Shaping a nanobody against a DUF1801 protein

Target, a DUF1801 domain-containing protein from Chloroflexota (possibly one domain of it): MSEAIKDFIESINQDWQAKVCRQLDQTIREAIPDVEARIQYKKPHYLKNGKYAAVYGTAKGWVSFTIFNATSLQPPSDRFEASENGDRITLKILENQDVDYAQLGQMLKEAAATIG

Starting binder, a 126-residue nanobody: QVQLVESGGGLVQPGGSLRLSCAASGFSFSSFTISAMGWFRQAPGQGLEAVAAIDLGDDSTYYADSVKGRFTISRDNSKNTLYLQMNSLRAEDTAVYYCAASLTFIPLPSRFYDYWGQGTLVTVSS

Co-folded model of the target and the binder:
Amino acid sequence: MSEAIKDFIESINQDWQAKVCRQLDQTIREAIPDVEARIQYKKPHYLKNGKYAAVYGTAKGWVSFTIFNATSLQPPSDRFEASENGDRITLKILENQDVDYAQLGQMLKEAAATIG
Amino acid sequence: QVQLVESGGGLVQPGGSLRLSCAASGFSFSSFTISAMGWFRQAPGQGLEAVAAIDLGDDSTYYADSVKGRFTISRDNSKNTLYLQMNSLRAEDTAVYYCAASLTFIPLPSRFYDYWGQGTLVTVSS
């Protein structure tokens, strides 16, 4: 975990969101070896070869998680929302929702496989 | 289905002010489906330029350098409406202004905005 991402997560007021963000960071780094992590627009951004692979951030009542370069993916359930042109998939994670991090990892690996 | 309708454009003299409104329907600002909203503009013969954006989750705001200190983005959740207050207007601000909404929070690049209004014309001329 990069120092900037650690500082972001430590600043999170709600413990459940901090736990989700730690799991997302681990999932992204395991799925995309050598991914670069940065804070941009006050949120963790993860880049492969200079291109966006994933972003997450907190809001009052949820954690938002987006997979980029996702044109080849099918949303696995109605909890995932694909962008209008199909190149991104977003999951909104609510408190006490179960998250299938293994599924997210496979989606990330598949999407990132075609990044440069 | 998400719809965005801009209003408040018109003719104004240099140094004047306008307030643009963007009425949103098909989602609530409180529903958290949309992550960000923004204002973009297109001057005659020019490409689309980001003007301002707001994160609907934490109210963080972002501005293009050309409008910092003159323009203010805000929202009213009870009216489901986004605003752009434009002060100290210049001839260079003449453009069609578009409201846009994004499922993904990346506030300034237009390619990450999923829904667009039809635009409202702002003309700054003496």
């Amino acid at each position: 975990m990069s120092e900037a991402i650690k500082d972001f997560i430590e600043s999170i007021n709600q413990d459940w969101q901090a736990k989700v963000c730690r799991q997302l960071d681990q999932t992204i780094r395991e799925a995309i070896p050598d991914v670069e992590a940065r804070i941009q627009y006050k949120k963790p951004h993860y880049l492969k070869n200079g291109k966006y692979a994933a972003v997450y951030g907190t809001a009052k009542g949820w954690v938002s998680f987006t997979i980029f370069n996702a044109t080849s993916l099918q949303p696995p359930s109605d909890r995932f929302e694909a962008s209008e042109n199909g190149d991104r998939i977003t999951l909104k994670i609510l408190e006490n929702q179960d998250v299938d991090y293994a599924q997210l990892g496979q989606m990330l690996k598949e999407a990132a496989a075609t990044i440069g | 289905q998400v719809q965005l309708v801009e209003s408040g454009g018109g003719l104004v003299q240099p140094g004047g002010s306008l307030r643009l409104s963007c009425a949103a329907s098909g989602f609530s600002f409180s529903s958290f489906t949309i992550s960000a909203m923004g204002w973009f503009r297109q001057a005659p013969g020019q490409g689309l330029e980001a003007v301002a954006a707001i994160d609907l989750g934490d109210d963080s705001t972002y501005y293009a350098d050309s409008v910092k200190g003159r323009f203010t983005i805000s929202r009213d959740n009870s009216k489901n409406t986004l605003y752009l207050q434009m002060n100290s207007l210049r001839a260079e601000d003449t453009a069609v202004y578009y409201c846009a909404a994004s499922l993904t929070f990346i506030p300034l690049p237009s390619r990450f905005y999923d829904y667009w209004g039809q635009g409202t014309l702002v003309t700054v001329s003496s």

The site is mostly a face of beta strands with adjoining loops. There the target offers aromatic rings (Tyr41, Tyr52, Trp62, Phe68), small hydroxyl groups (Ser64, Thr66, Thr90) and charges (Lys42, Lys43, Glu84, Arg88, Lys92).

All structures here are modelled, so every effect on binding is a prediction, not a measurement. Numbering is sequential along each chain and follows no antibody scheme. Target residues are marked as such, and all others belong to the binder. Each step is made on, and compared with, the best design so far.

1. Q: Is Y62M/D114A/Y115K predicted to favour binding? Tyr62 in CDR2 rests on target Tyr41 and hydrogen-bonds to its backbone. In CDR3, Asp114 forms a salt bridge with target Arg88 and bonds to the backbone of target Glu84, a residue Tyr115 grazes. A: No, it is strongly unfavourable, and the starting design stays. No reliable binding pose emerges. Losing the polar anchors at 62 and 114 is a plausible cause.

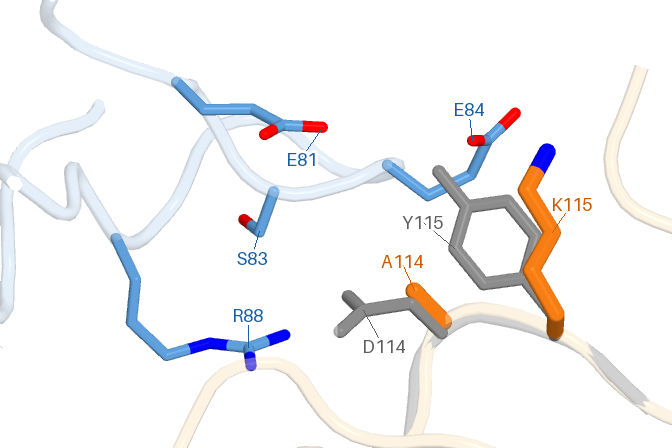
D114A/Y115K laid onto the earlier pose, with old side chains in gray, new ones in orange, and target Glu81, Ser83, Glu84 and Arg88 in blue. These views use one predicted model apiece and draw its polar contacts as dashes; the discussion ignores those that don't recur across predictions.

2. Q: Which label fits T33I/T104V/F112G: beneficial, detrimental or neutral? Thr33 in CDR1 brushes target Glu81 and Lys92. In CDR3, Thr104 lies against target Thr66, Phe112 lies against target Tyr52 and Phe68, and both touch and hydrogen-bond to target Arg88. A: Highly detrimental in the model, so it is dropped. The binder cannot be placed with confidence. Valine lacks the hydroxyl and glycine the entire ring, which probably undermines this patch.

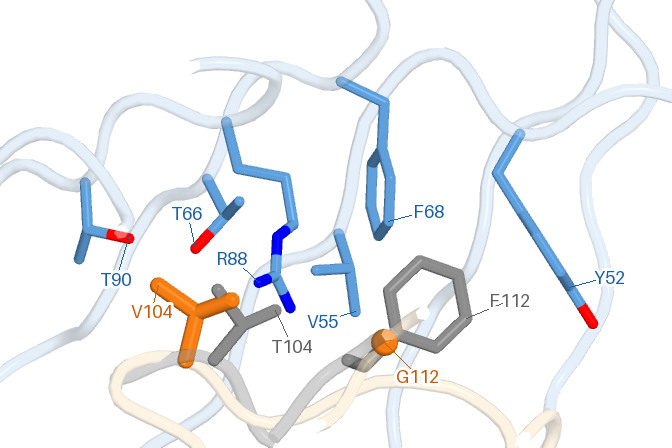
T104V/F112G beside target Tyr52, Thr66, Phe68 and Arg88.

3. Q: True or false: S35Q/D55P/Y115V would cost some binding? Ser35 in CDR1 just reaches target Ser64, Asp55 in CDR2 pairs with target Lys43, and Tyr115 grazes target Glu84. A: True, predicted binding falls, and nothing is kept. Gln35 bonds to target Ser64 and touches target Thr90, but Pro55 loses the salt bridge and Val115 has no steady partner. Some contacts form elsewhere, while Phe32 leaves target Trp62 and Asp114 loses its bond to target Glu84. The missing charge at 55 may outweigh the gains.

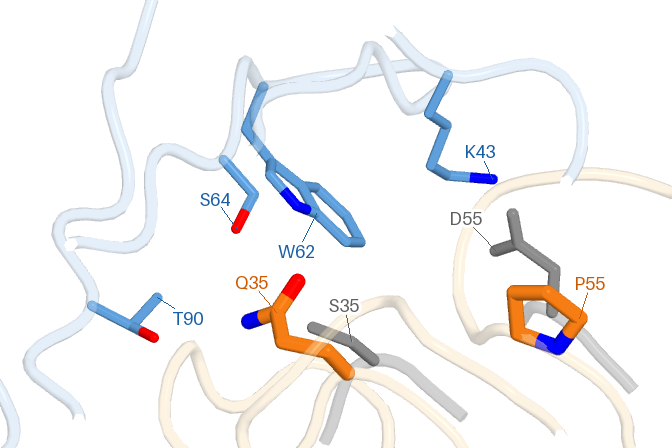
S35Q/D55P with target Lys43, Trp62, Ser64 and Thr90.

4. Q: Which way does F32M/S35T/S60E shift affinity? Phe32 in CDR1 leans on target Trp62, Ser35 skims target Ser64, and Ser60 in CDR2 hydrogen-bonds to target Lys42. A: Neither way; predicted affinity is about the same, and the starting design stays. Met32 trades the ring contact for a backbone bond to target Lys92, Thr35 still skims, and Thr33 settles against target Glu81. Glu60 forms a salt bridge with target Lys42. These exchanges may simply balance.

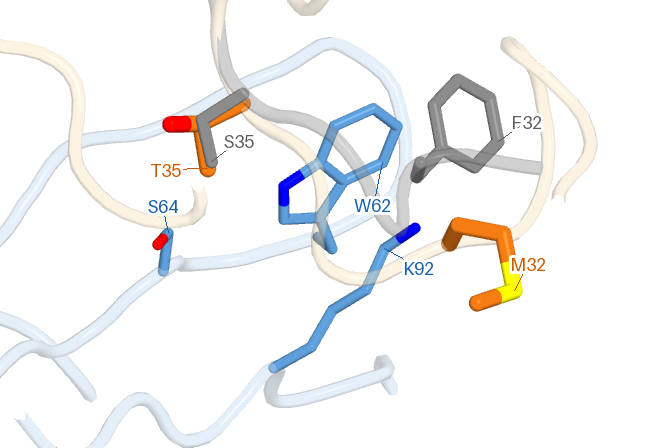
F32M/S35T with target Trp62, Ser64 and Lys92.

5. Q: Could you say whether L56V/F105Y is favourable? Leu56 in CDR2 has no steady partner, and Phe105 in CDR3 sits against target Tyr41 and Lys43. A: It is predicted to be neutral and is not carried forward. Val56 also stays clear of the target, while Tyr105 keeps only target Lys43. The added hydroxyl appears to offer nothing useful.

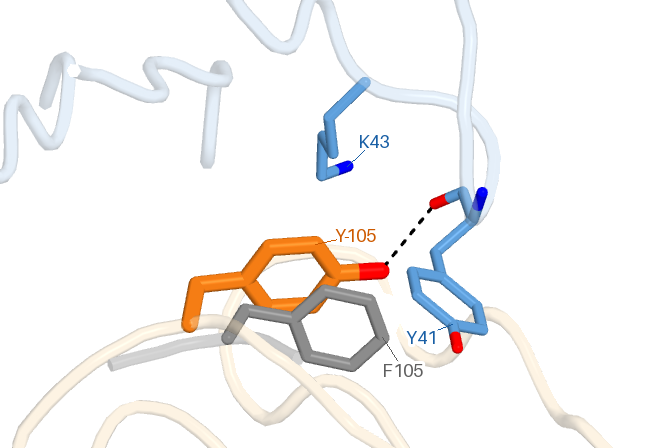
F105Y beside target Tyr41 and Lys43.

6. Q: Is L103I/D114N beneficial, detrimental or neutral? Leu103 in CDR3 lightly touches target Glu81, Ala82, Ser83 and Thr90, and Asp114 holds target Glu84 and Arg88. A: Detrimental to modelled binding, so it is dropped. Ile103 meets target Ser83 and bonds through its backbone to target Thr90. Asn114 keeps only a hydrogen bond to target Arg88, and Thr104 leaves target Thr66. A neutral amide probably replaces the salt bridge poorly, though neither substitution is tested alone.

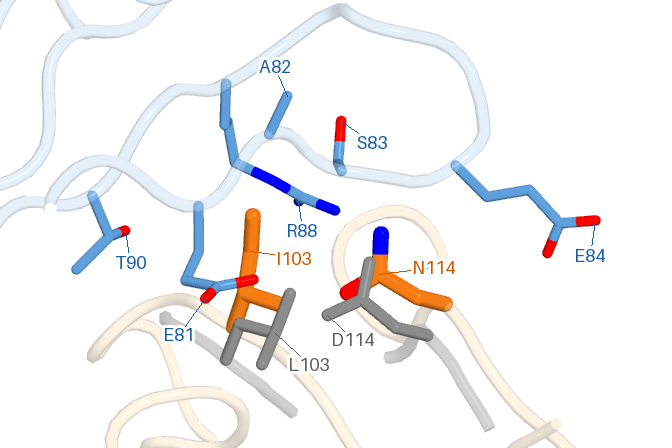
L103I/D114N near target Ser83, Glu84, Arg88 and Thr90.

7. Q: True or false: Y62F/I106Y would cost some binding? Tyr62 touches and bonds to target Tyr41, and Ile106 in CDR3 nestles among target Tyr41, His45, Tyr52 and Phe68. A: True, computed binding weakens, and the starting design stays. Phe62 still touches target Tyr41 but without the hydrogen bond, and Tyr106 retains only target His45. Tyrosine may be too bulky for the space between these rings.

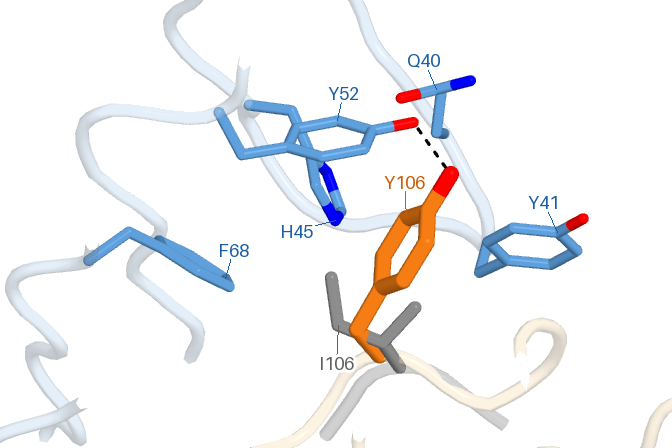
I106Y among target Tyr41, His45, Tyr52 and Phe68.

8. Q: In which direction does F32R/R111F/F112I move affinity? Phe32 rests on target Trp62, Arg111 in CDR3 grazes target Arg88, and Phe112 spans target Tyr52, Phe68 and Arg88. A: Downward; predicted affinity drops, and nothing is kept. Arg32 holds target Trp62 and adds a backbone bond to target Lys92, while Phe111 reaches target Tyr52. Ile112 keeps the backbone bond to target Arg88 but packs only against target Phe68. A ring at 112 may cover this patch better.

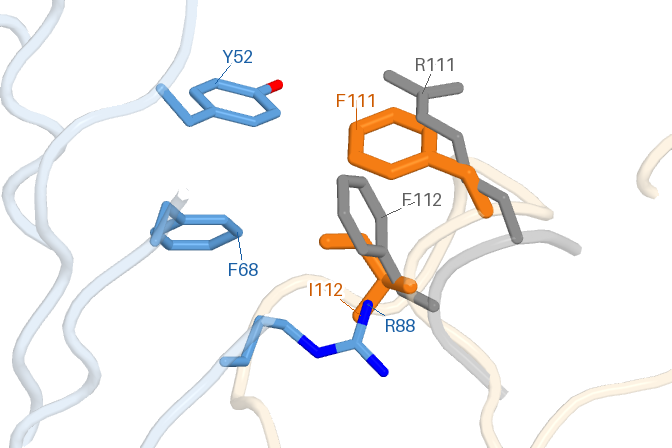
R111F/F112I with target Tyr52, Phe68 and Arg88.

9. Q: Is S35Q/Y62F a favourable change? Ser35 hardly reaches target Ser64, and Tyr62 touches and bonds to target Tyr41. A: Yes, it is predicted to be favourable and becomes the best design so far. The longer Gln35 hydrogen-bonds to target Ser64, and Phe62 keeps the ring contact without the hydroxyl. The extra reach plausibly helps, although the credit cannot be divided. Both substitutions appeared in losing sets, suggesting that their companions caused the trouble in steps 3 and 7.

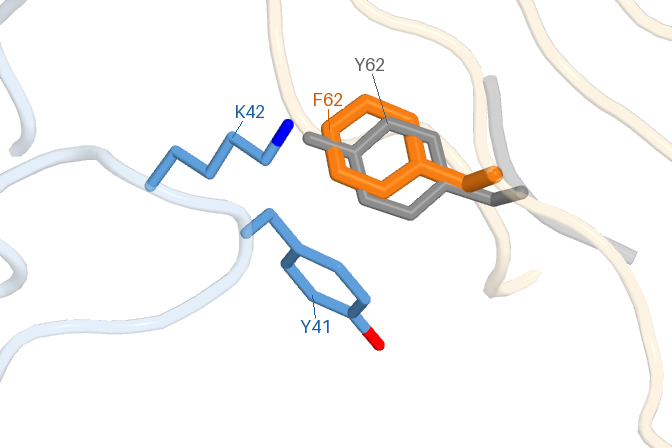
Y62F beside target Tyr41 and Lys42.

10. Q: Which label fits F105H/F112Y: beneficial, detrimental or neutral? Phe105 touches target Tyr41 and Lys43, and Phe112 covers target Tyr52, Phe68 and Arg88. A: Detrimental by prediction, so the step 9 design stays. Tyr112 preserves the old contacts. His105 leaves target Tyr41, lies along target Lys43, Val55, Tyr56, Gly57 and Ser64, and bonds to that glycine's backbone. The contacts do not explain the loss, though burying a polar ring may carry a cost.

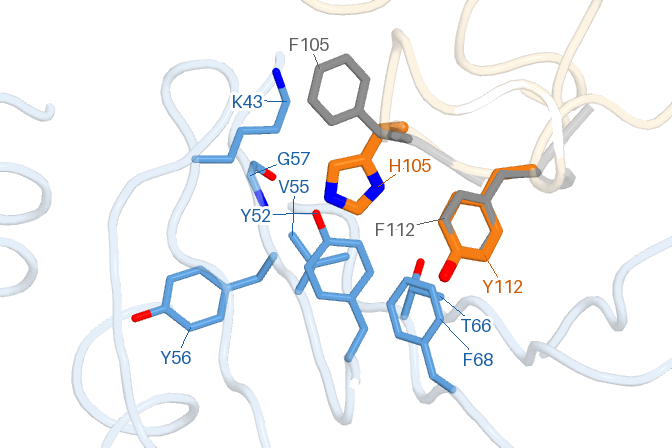
F105H/F112Y with target Lys43, Tyr52, Val55, Gly57 and Phe68.

11. Q: True or false: D55A/D114R would cost some binding? Asp55 pairs with target Lys43, while Asp114 pairs with target Arg88 and touches target Glu84. A: True, the predicted loss is large, and both are dropped. No dependable pose remains. The likely reason is that neither salt bridge can form, and Arg114 would bring a positive charge up to target Arg88.

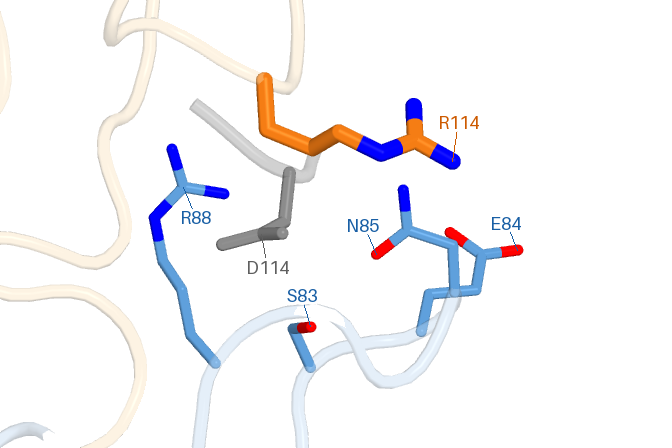
D114R near target Ser83, Glu84, Asn85 and Arg88.

12. Q: Which way does F32E/I34W/D114Y shift affinity? Phe32 rests on target Trp62, Ile34 in CDR1 has no steady partner, and Asp114 meets target Glu84 and Arg88. A: Sharply downward in the model, so nothing is kept. Glu32 turns to target Lys92, and Trp34 finds no lasting contact. Tyr114 touches target Arg88 and bonds to target Asn85 and Asp87, while Thr104 leaves target Thr66 and Phe105 shifts. The new bonds apparently cannot replace the salt bridge and ring packing, and bulky Trp34 might also distort its loop.

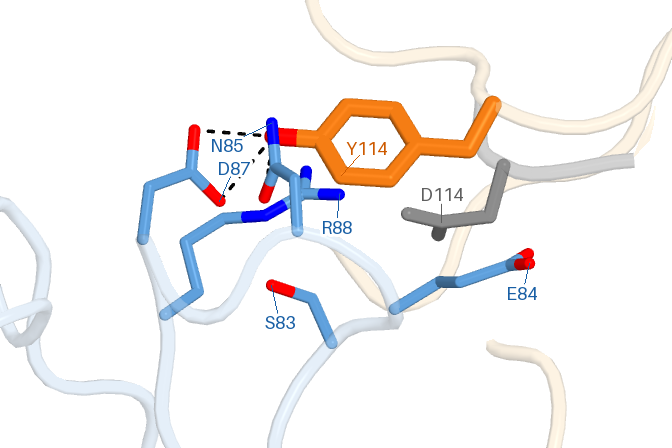
D114Y with target Ser83, Glu84, Asn85, Asp87 and Arg88.

13. Q: Could you say whether Q35F/F62Y/I106P is favourable? Gln35 bonds to target Ser64, Phe62 touches target Tyr41, and Ile106 meets target His45, Tyr52 and Phe68. A: No, it is predicted to be very unfavourable and is discarded. The binder's placement becomes uncertain. Since the starting design tolerated Tyr62, the likelier causes are a ring at 35 that cannot make the hydrogen bond and a proline that constrains CDR3.

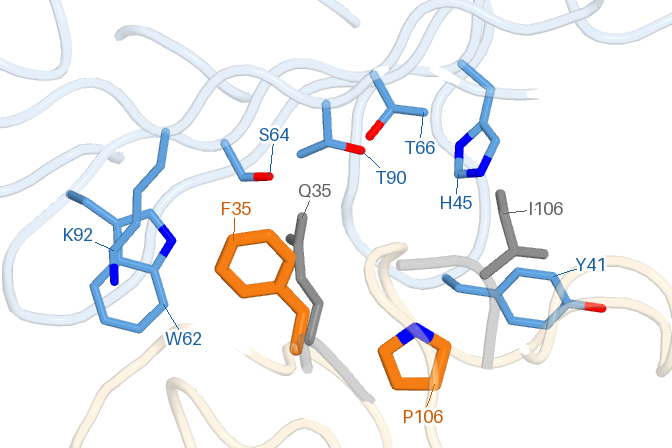
Q35F/I106P with target Tyr41, His45, Trp62 and Ser64.

14. Q: Is T104D/P107L beneficial, detrimental or neutral? Thr104 touches target Thr66 and Phe68 and bonds to target Arg88, while Pro107 in CDR3 rests on target Tyr41. A: Strongly detrimental to computed binding, so the step 9 design stays. Asp104 gains a salt bridge with target Arg88 and bonds to target Thr66 and Thr90, and Leu107 moves to target Tyr52 and Phe68. However, Gln35 loses its bond to target Ser64, Phe105 leaves target Tyr41, and Ile106 leaves target His45. Burying a charge and rearranging the loop may cost more than the new bonds return.

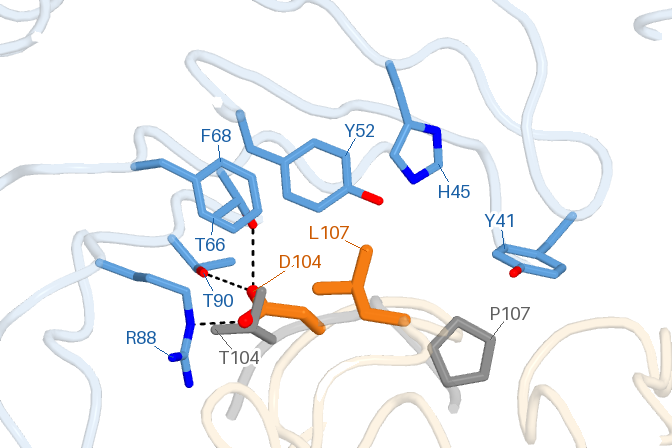
T104D/P107L among target Tyr41, Tyr52, Thr66, Phe68, Arg88 and Thr90.

15. Q: True or false: Q35L/T104Q/F112D would cost some binding? Gln35 bonds to target Ser64, while Thr104 and Phe112 together cover target Tyr52, Thr66, Phe68 and Arg88. A: True, predicted binding falls steeply, and nothing is kept. No convincing pose is found. Leucine cannot make the side-chain hydrogen bond, glutamine may crowd position 104, and aspartate probably suits the aromatic patch poorly.

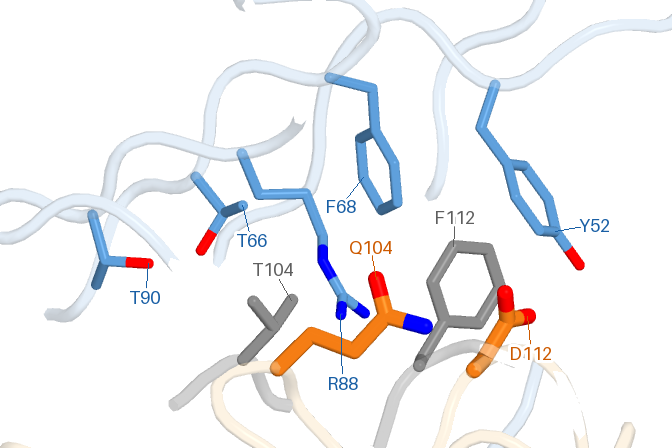
T104Q/F112D beside target Tyr52, Thr66, Phe68 and Arg88.

16. Q: In which direction does S30E/F105L/P107M move affinity? Ser30 in CDR1 has no steady partner, Phe105 touches target Tyr41 and Lys43, and Pro107 rests on target Tyr41. A: Upward; predicted affinity rises, making this the best design so far. Leu105 settles along target Lys43, Val55, Tyr56, Gly57 and Ser64, Met107 keeps target Tyr41, and Glu30 remains free. Leucine covers the same surface as histidine in step 10, so its nonpolar character may matter, though the other substitutions could contribute.

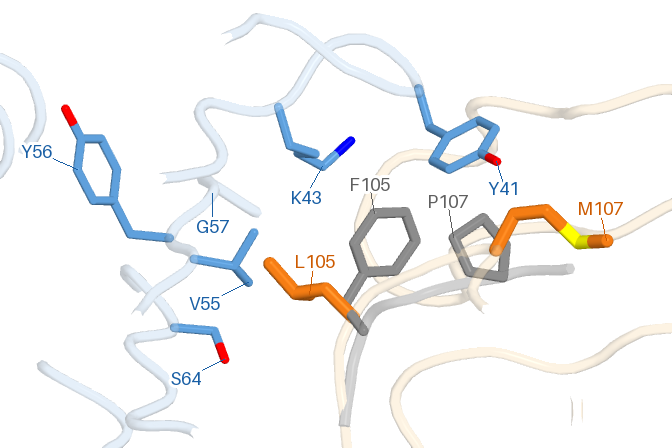
F105L/P107M with target Tyr41, Lys43, Val55, Tyr56, Gly57 and Ser64.

17. Q: Is T33G/F112Y a favourable change? Thr33 brushes target Glu81 and Lys92, and Phe112 covers target Tyr52, Phe68 and Arg88, bonding to the last through its backbone. A: Yes, modelled binding improves, and this becomes the best design so far. Tyr112 keeps those contacts, Gly33 skims target Glu81, and Phe32 now reaches target Thr90. Glycine may let CDR1 settle closer. F112Y also appeared in step 10, which points to His105 as the likelier problem there.

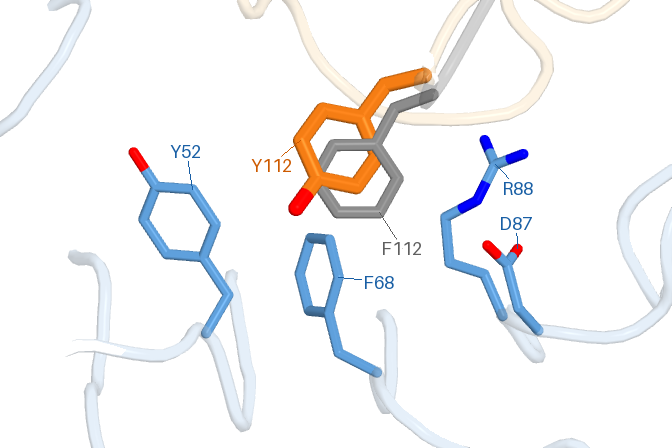
F112Y with target Tyr52, Phe68, Asp87 and Arg88.

18. Q: Which label fits G33T/L105F: beneficial, detrimental or neutral? Gly33 skims target Glu81, and Leu105 lies along target Lys43, Val55, Tyr56 and Ser64. A: Highly detrimental by prediction, so the step 17 design stays. Thr33 again brushes target Glu81 and Lys92, Phe105 covers leucine's partners plus target Gly57, and Phe32 loses target Thr90. These modest shifts hardly explain so large a drop, but at least one of Gly33 and Leu105 appears important.

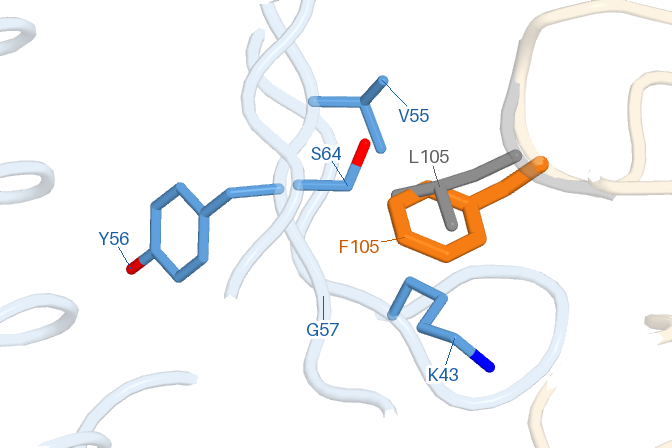
L105F against target Lys43, Val55, Tyr56, Gly57 and Ser64.

The overall best is the step 17 design, which carries S30E/T33G/S35Q/Y62F/F105L/P107M/F112Y. Its interface is modelled with confidence, and it is predicted to bind far better than the start.

Final sequence: QVQLVESGGGLVQPGGSLRLSCAASGFSFESFGIQAMGWFRQAPGQGLEAVAAIDLGDDSTFYADSVKGRFTISRDNSKNTLYLQMNSLRAEDTAVYYCAASLTLIMLPSRYYDYWGQGTLVTVSS

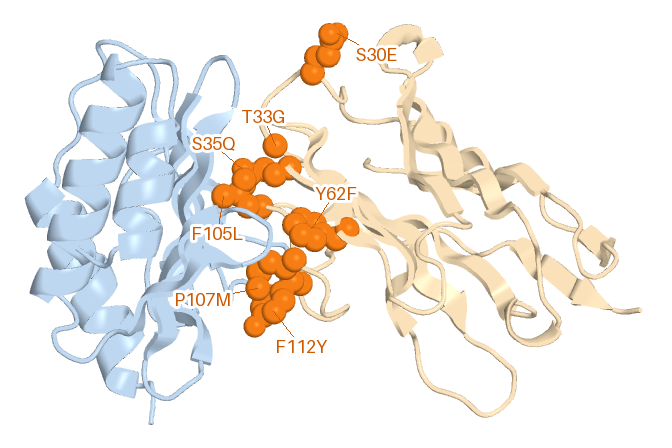
The whole final complex, with the target in pale blue, the binder in pale orange, and side chains that differ from the start as orange spheres.

What does this target want from a binder? The predictions favour acidic anchors facing its positive charges: Asp55 and Asp58 at target Lys43, and Asp114 at target Arg88. They also favour a small hydroxyl side chain at 104, bonding to that arginine, and an aromatic ring at 112 across target Tyr52, Phe68 and Arg88.

Around these anchors, the favoured packing is nonpolar. Leu105 follows the strand at target Val55 and Tyr56, Phe62, Met107 and Leu108 gather on target Tyr41, and Phe32 meets target Trp62, Thr90 and Lys92. Gln35 supplies a polar side chain long enough to bond to target Ser64, and Gly33 is best kept together with Leu105. Because the substitutions came in groups, these individual preferences remain inferences.

The predictions argue against giving up the acid at 55 or 114, replacing Thr104, removing the ring at 112, or putting histidine at 105 or tyrosine or proline at 106. Extra contacts alone are a poor guide, since several variants gain them and are still predicted to bind worse.